# Side-chain changes in a nanobody directed at a bacterial glutaredoxin domain-containing protein

The target, a bacterial glutaredoxin domain-containing protein, had the sequence: MRITMVKKKLRDGSDCRKCEEVTEYLRGRGLWERIDEVIWAEEGNPDSPGVILGERLGVERAPFFVVRDDAGEVVYTSVLQLAQRLGQSVSTADRARDVDPDDVGGI

The starting binder, a nanobody (VHH), had the sequence: QWQLVESGGGLVQAGGSLRLSCTASGFTFSIRTMGWYRQTAGNEREWVAFIHSNGKTIYADSVKGRFTISRDNAKNTVYLQMNSLKPEDTAVYYCATLDHRGGVITTYWGQGTPVTVSS

Structure prediction before any mutation:
Amino acid sequence: MRITMVKKKLRDGSDCRKCEEVTEYLRGRGLWERIDEVIWAEEGNPDSPGVILGERLGVERAPFFVVRDDAGEVVYTSVLQLAQRLGQSVSTADRARDVDPDDVGGI
Amino acid sequence: QWQLVESGGGLVQAGGSLRLSCTASGFTFSIRTMGWYRQTAGNEREWVAFIHSNGKTIYADSVKGRFTISRDNAKNTVYLQMNSLKPEDTAVYYCATLDHRGGVITTYWGQGTPVTVSS
Repeated sequence: MRITMVKKKLRDGSDCRKCEEVTEYLRGRGLWERIDEVIWAEEGNPDSPGVILGERLGVERAPFFVVRDDAGEVVYTSVLQLAQRLGQSVSTADRARDVDPDDVGGI
Repeated sequence: QWQLVESGGGLVQAGGSLRLSCTASGFTFSIRTMGWYRQTAGNEREWVAFIHSNGKTIYADSVKGRFTISRDNAKNTVYLQMNSLKPEDTAVYYCATLDHRGGVITTYWGQGTPVTVSS
């Protein structure tokens, strides 16, 4: 199993706010070390790996996760769905956060 | 119930051409992104080409200019035209579609069609 996180990088070189919130969630759950690779969707750079991957998958918002193994490829646009896949329990407060849509805009 | 059936694979000499077809059933084809992956022995499947419902296409760098993906919504069929084939194109080719459900995108696969390019 290999997990790639796609993060959005703003033109000023900073991470998007949603990407920071999701990263903090993963760290707080001890799941950050399960991320094998981070690739960037760079705002204004159509050749960046994250923009290309988002275009292939039809994913317009960051962050998202691609989980690959010999059986296939599954994309998570919800960090809670990823956490459940990794065997973590999900609290009522976590579920409330997950229904709050990503406000940082598209890739 | 979702089914993807590939055809058109076989043996071809380097420099030759093949056209793969994939017929889909069990879902609304016209609104779904369709694509092709390929897999060589001992390696992970790699994406080759995708075509979105609006007709927009995207290709892996290794096949750009040689392969063309297309779709026929009336026949629920996606095609991969493979020209100027090379021995490194030898793989099992899989038709794929994306299913969006909540915060999860699942890739559904066909059984694959083998392609062998001899030198």

Residues were numbered sequentially along each chain, without an antibody numbering scheme. All structures and binding effects described here were computed, and none was measured.

The site comprised a helix end, around target Glu55, Arg56 and Leu57, and a strand running from target Gly72 to Tyr76 into a loop. Binder Tyr37, Trp47, Phe50, His52 and Ile58 gathered around target Arg56, while binder Leu98 lay against target Leu57. The binder's CDR3 loop paired with the strand, its Gly103, Ile105 and Thr107 forming main-chain hydrogen bonds with target Thr77, Val75 and Glu73, respectively.

## I58F

In the I58F variant, predicted recognition of the target was improved over the starting sequence. In CDR2, Ile58 had touched target Arg56, whereas phenylalanine reached target Glu55 as well, plausibly because a flat ring covered more of the helix surface. Binder His52 gained a hydrogen bond to the backbone of target Arg56, and binder Tyr37 lost its bond to that residue. This variant became the parent sequence, the basis for further changes.

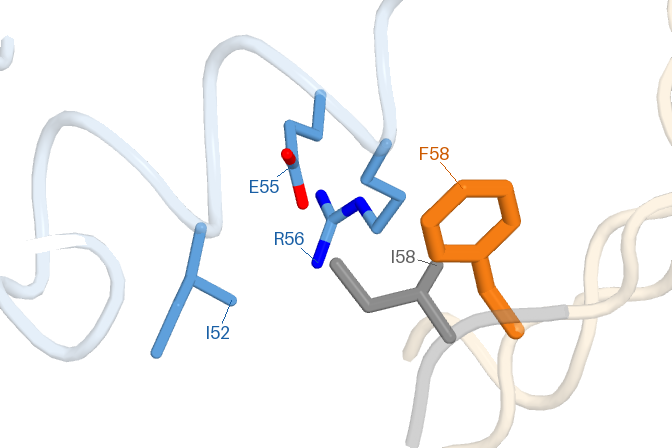
I58F is shown with the old side chain in gray, the new one in orange, and target Ile52, Glu55 and Arg56 in blue. The close-ups each come from a single predicted structure, whose polar contacts are dashed; the description keeps to bonds found in a majority of the models.

## K56R + L98P

Introduced together, K56R + L98P were a large setback for predicted binding. Binder Lys56 in CDR2 had only grazed target Glu55, and Leu98 in CDR3 had rested on target Leu57. The variant could not be placed reliably on the target. Proline may have removed a hydrophobic contact and distorted the loop, but its effect was not separated from that of arginine.

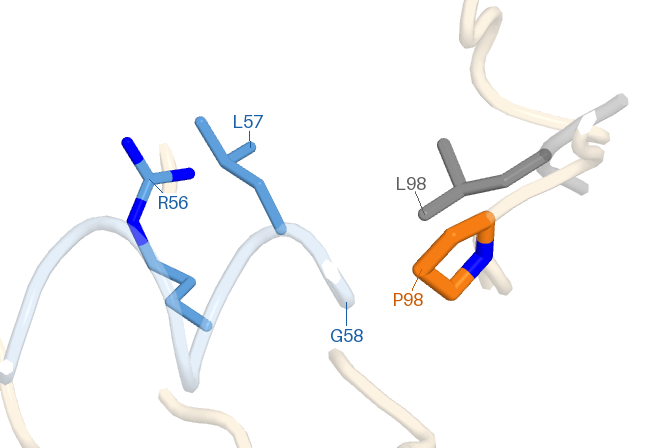
L98P is shown beside target Arg56, Leu57 and Gly58.

## N54S

Predicted affinity after N54S stood about level with that of the parent sequence. Neither side chain at this CDR2 position made a lasting contact with the target, which probably explained the tolerance. A hydrogen bond from the backbone of binder Gly102 to target Gln81 disappeared, and the change was not retained.

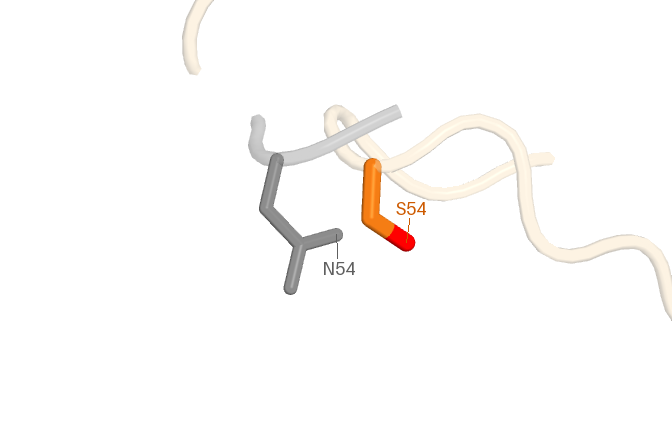
N54S is shown with no target residue near enough to be drawn.

## V104H

In the V104H variant, modelled recognition was far poorer than in the parent sequence. Val104 in CDR3 had lain against target Tyr76 and Gln81, while histidine met target Val74 and Tyr76. The rigid ring may have fitted poorly beside the strand, although the contacts alone did not explain so large a loss.

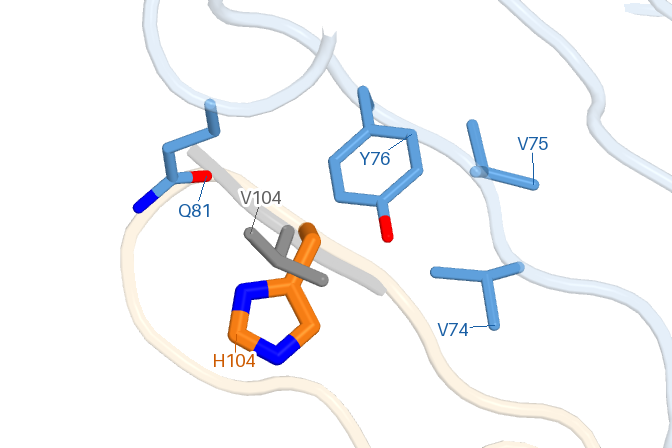
V104H is shown with target Val74, Val75, Tyr76 and Gln81.

## V104K

Introduced into this binder, V104K was roughly neutral for predicted binding, and valine was kept. Like histidine, lysine exchanged target Gln81 for Val74 while staying on Tyr76. The same partners thus accompanied very different outcomes, perhaps because a flexible chain could adapt where a ring could not.

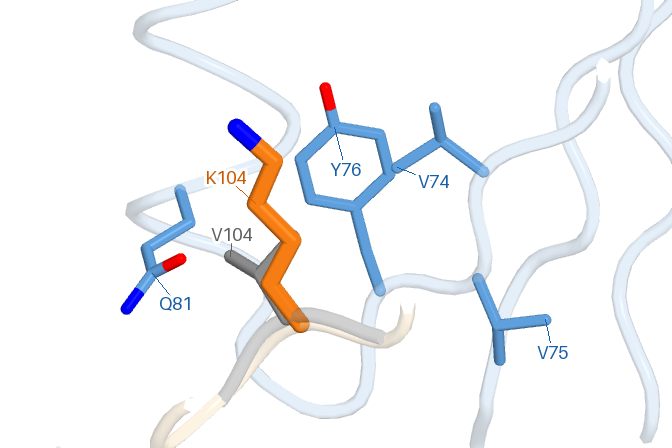
V104K is shown with target Val74, Val75, Tyr76 and Gln81.

## F58H + V104N

Computed affinity after F58H + V104N stood far below that of the parent sequence. Binder Phe58 had covered target Glu55 and Arg56, and binder Val104 had met target Tyr76 and Gln81, but the variant yielded no trustworthy complex. Greater polarity at both packing positions was a possible cause, with neither change individually implicated.

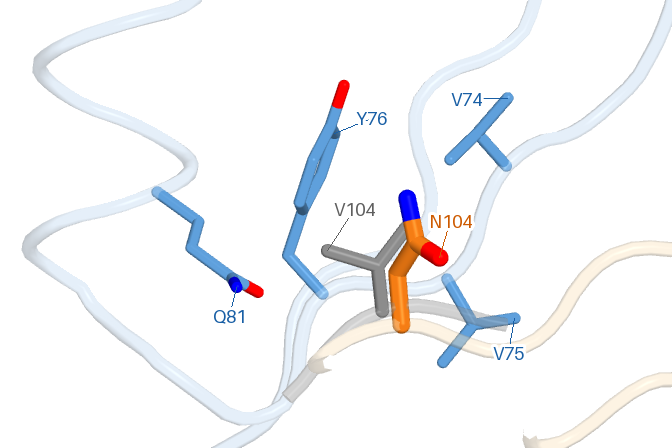
V104N is shown near target Val74, Val75, Tyr76 and Gln81.

## T106I

In the T106I variant, predicted recognition was improved over the parent sequence, and the change was carried forward. Thr106 in CDR3 had brushed target Glu73 and Val74, and isoleucine had no persistent partner, so direct contacts did not explain the gain. Isoleucine's preference for extended backbones may have steadied the paired segment.

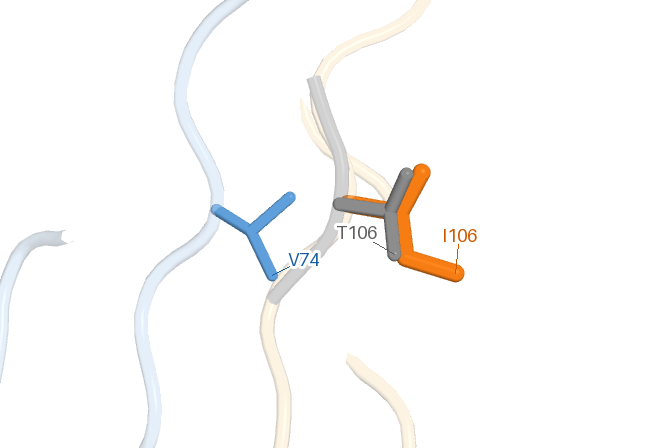
T106I is shown beside target Val74.

## G102Q + I105A

The combination G102Q + I105A was a severe setback for modelled binding. Both CDR3 positions kept their partners: residue 102 bonded through its backbone to target Gln81, and residue 105 still paired with and touched target Val75. Alanine would bury less nonpolar surface than isoleucine, although a cost from glutamine could not be excluded.

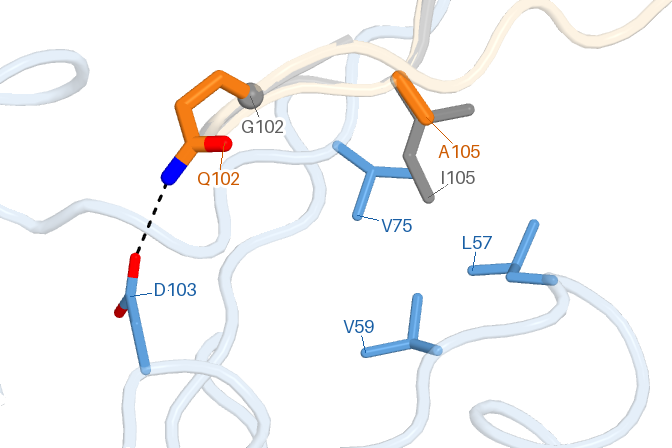
I105A and G102Q are shown with the target's Leu57, Val59, Val75 and Asp103.

## I105L

Expected affinity after I105L fell far below that of the parent sequence. Leucine preserved both the main-chain pairing and the side-chain contact with target Val75. Because the two residues share their size and hydrophobic character, the loss suggested a need for isoleucine's β-branched shape, either for close fit or for strand geometry.

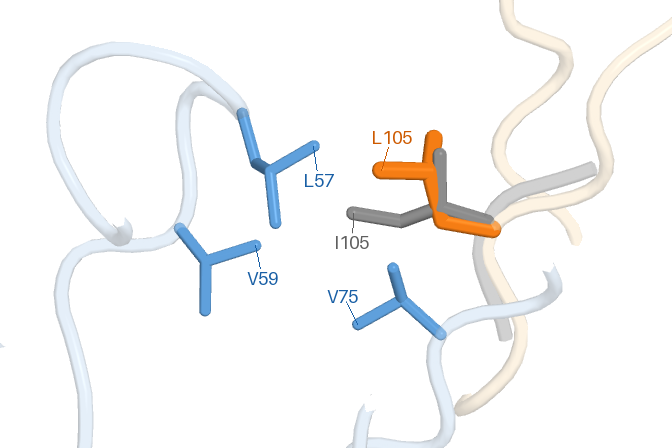
I105L is shown among target Leu57, Val59 and Val75.

## H52F + I106T

In the H52F + I106T variant, predicted recognition was much poorer than in the parent sequence. His52 in CDR2 had hydrogen-bonded to the backbone of target Arg56, whereas phenylalanine lay against target Gly58 and Ile107. The binder shifted, bringing its Phe50 and Leu98 onto target Gly58 and breaking the contacts of its Tyr37, Phe58 and Gly102 with target Glu73, Arg56 and Gln81, respectively. Binder residue 106 still lacked a stable partner, but its reversion undid an earlier gain, so both changes may have contributed.

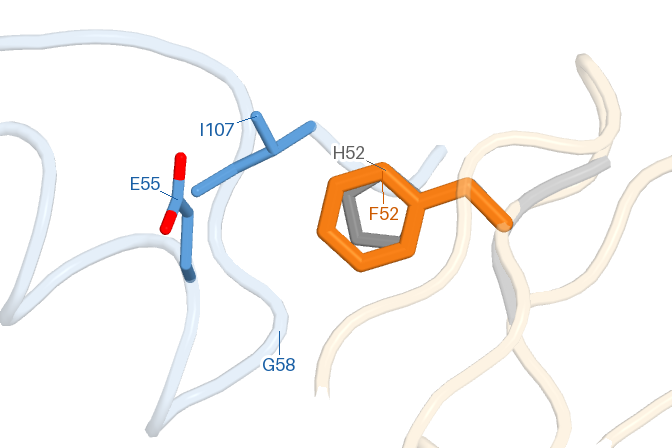
H52F is shown with target Glu55, Gly58 and Ile107, the old binder laid onto the new pose.

## G103Q + T107N

Introduced into CDR3, G103Q + T107N were a setback for predicted binding. Gln103 kept the bonds to target Thr77 but leaned on target Ser78 instead of pairing with its backbone. Asn107, like threonine, bonded to the backbone of target Glu73. Binder His100 gained contact with target Gly58, and binder Gly102 lost its bond to target Gln81. Less favorable strand pairing was conceivable from either change.

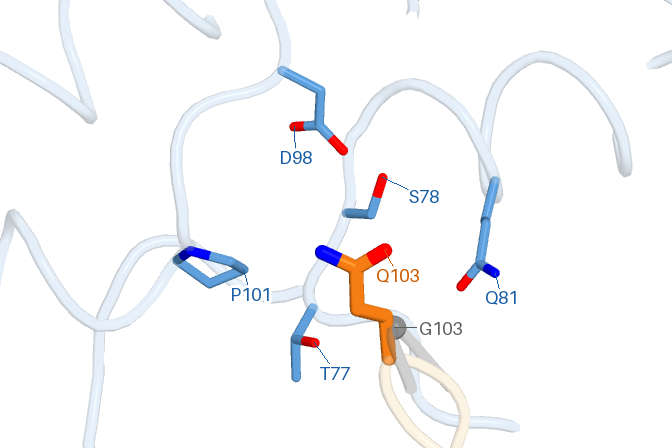
G103Q is shown with the target's Thr77, Ser78, Gln81, Asp98 and Pro101.

## H52Y

Modelled affinity after H52Y stood far below that of the parent sequence. Tyrosine gave up histidine's bond to the backbone of target Arg56 and settled on target Gly58. The binder moved as it had with H52F + I106T, losing the same contacts elsewhere. In this background a larger ring alone was apparently enough to push it into a poorer arrangement.

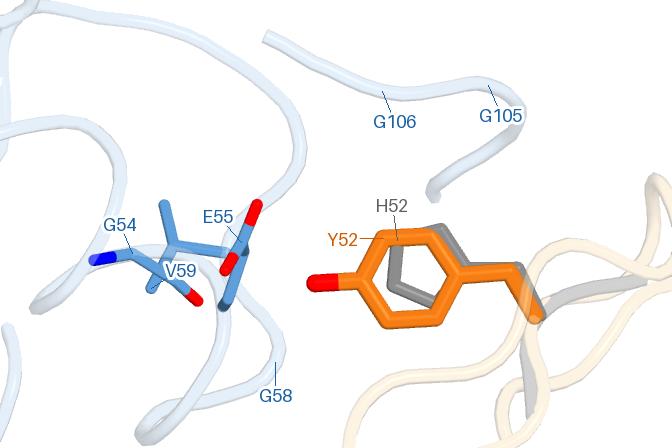
H52Y is shown near target Glu55, Gly58 and Val59, the old binder laid onto the new pose.

## T33I + G103D

In the T33I + G103D variant, computed recognition was improved over the parent sequence, and both changes were adopted. Thr33 in CDR1 had made no consistent contact, while isoleucine lightly touched target Arg56, Leu57 and Gly58. Binder Asp103 kept the bonds to target Thr77 and traded pairing with target Ser78 for packing, although it approached the like-charged target Asp98. Binder Val104 and Thr107 gained packing on target Gln81 and Glu73, respectively, as binder Gly102 lost its bond to that glutamine. Added packing may have outweighed the costs, but neither change was tested alone.

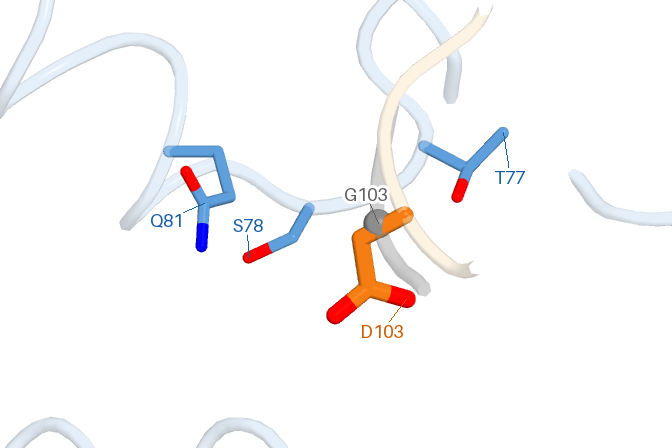
G103D is shown beside target Thr77, Ser78 and Gln81.

## H52F + D103G

Together, H52F + D103G were about neutral for predicted binding and were not adopted. Binder residue 52 left target Glu55 and Arg56 for Gly58 and Glu60, while Gly103 restored pairing with target Ser78. The binder shifted again, its Ile33 and Phe50 gaining target Gly58, its Tyr37 losing target Glu73, and its Lys56 losing a salt bridge to target Glu55. Phe52 was therefore tolerable in this setting, possibly because binder Ile33 supported the shifted arrangement or because Ile106 was retained.

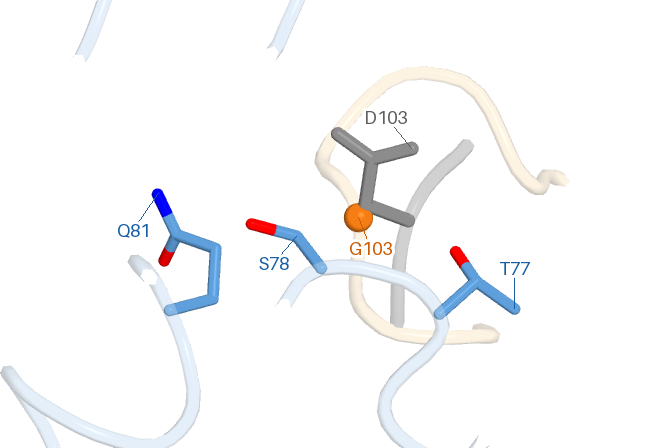
D103G is shown beside target Thr77, Ser78 and Gln81.

## H52N + H100K

Predicted affinity after H52N + H100K stood above that of the parent sequence, which this variant replaced. Binder His52 had bonded to the backbone of target Glu55 and Arg56, and His100 in CDR3 to that of target Leu57. Neither replacement held a steady contact, although binder Asp103 gained a hydrogen bond to target Thr77. The contacts did not readily explain the gain, but they suggested that the histidine bonds were dispensable.

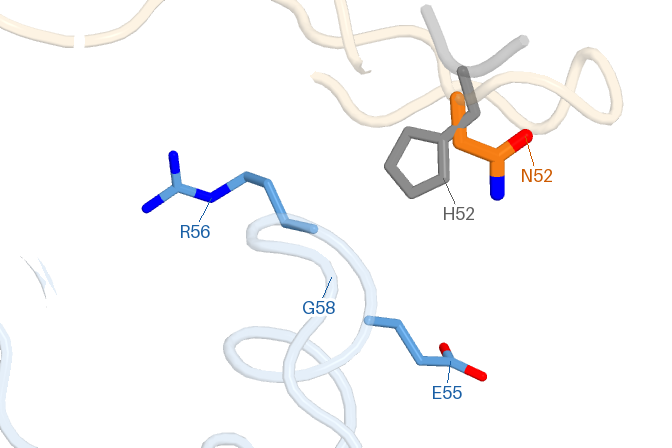
H52N is shown with target Glu55, Arg56 and Gly58.

## I105D

In the I105D variant, modelled recognition was far poorer than in the parent sequence. Binder Ile105 had paired with and rested on target Val75, and with aspartate no dependable binding arrangement emerged. Burying a carboxylate against this nonpolar surface was probably costly.

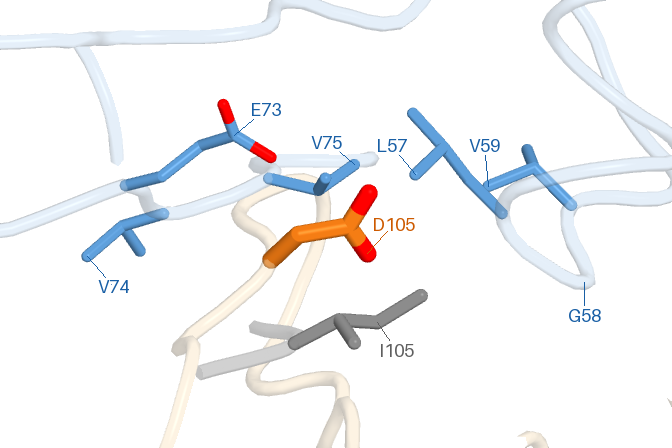
I105D is shown near target Leu57, Val59 and Val75, the variant laid onto the earlier design's pose.

## I105N

Introduced at the same position, I105N was a major setback for predicted binding. Asparagine kept isoleucine's contacts with target Val75, and binder Lys100 gained a bond to the backbone of target Gly58. However, binder Asp103 lost a hydrogen bond to target Thr77, and binder Thr107 and Trp109 no longer packed against target Glu73. A poor fit at the center may have loosened the whole paired segment.

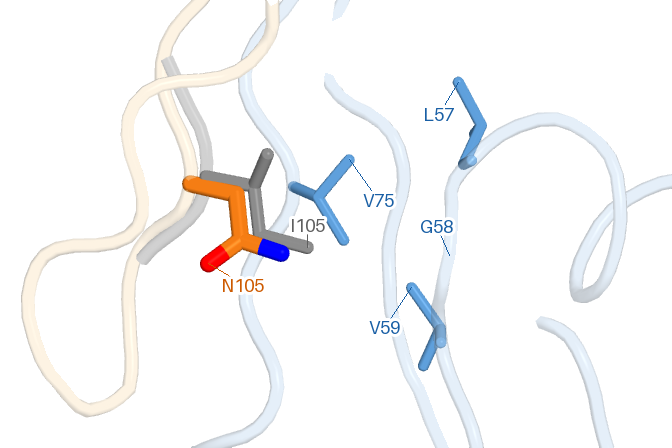
I105N is shown with target Leu57, Gly58, Val59 and Val75.

## I33W + F58Y

Computed affinity after I33W + F58Y stood far below that of the parent sequence. Binder Ile33 had lain on target Leu57, and binder Phe58 on target Glu55 and Arg56, but the variant's placement was uncertain. The bulky indole or the added hydroxyl might have crowded the helix, and the two possibilities remained unresolved.

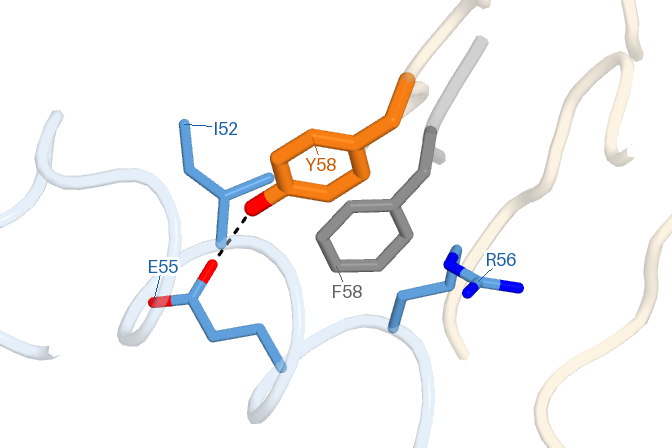
F58Y is shown beside target Ile52, Glu55 and Arg56.

## The resulting design and the preferences of the site

The best design carried T33I + H52N + I58F + H100K + G103D + T106I. It was predicted to bind far better than the starting nanobody, with a confidently modelled interface.

Its sequence was: QWQLVESGGGLVQAGGSLRLSCTASGFTFSIRIMGWYRQTAGNEREWVAFINSNGKTFYADSVKGRFTISRDNAKNTVYLQMNSLKPEDTAVYYCATLDKRGDVIITYWGQGTPVTVSS

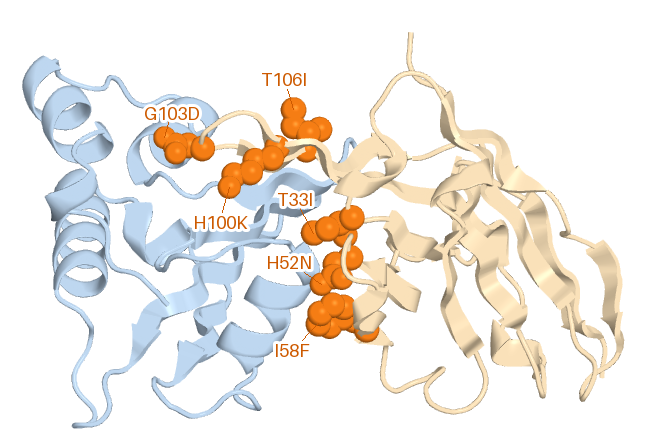
The final complex is shown with the target in pale blue, the binder in pale orange, and side chains differing from the start as orange spheres.

Along the target strand, the predictions favored an extended CDR3 whose residues 103, 105 and 107 paired with target Thr77, Val75 and Glu73, flanked by binder Tyr37 and Trp109 at that glutamate. Binder Ile105 was the clearest requirement, since even leucine fared far worse, as did polar replacements. Binder position 104, on target Tyr76, accepted valine or lysine but not histidine. Isoleucine was preferred to threonine at 106 despite lacking a steady contact.

At the helix, the predictions favored aromatic cover of target Arg56 by binder Trp47, Phe50 and Phe58, with the aliphatic binder residues Ile33 and Leu98 on target Leu57. Of these, only Phe58 was supported by a single change, and the binder's Ile33, Asp103, Asn52 and Lys100 all arrived in pairs. Large rings at binder position 52 displaced the binder and were at best tolerated. Proline at 98, tryptophan at 33 and polar rings at 58 also appeared best avoided, although each was seen only alongside another change.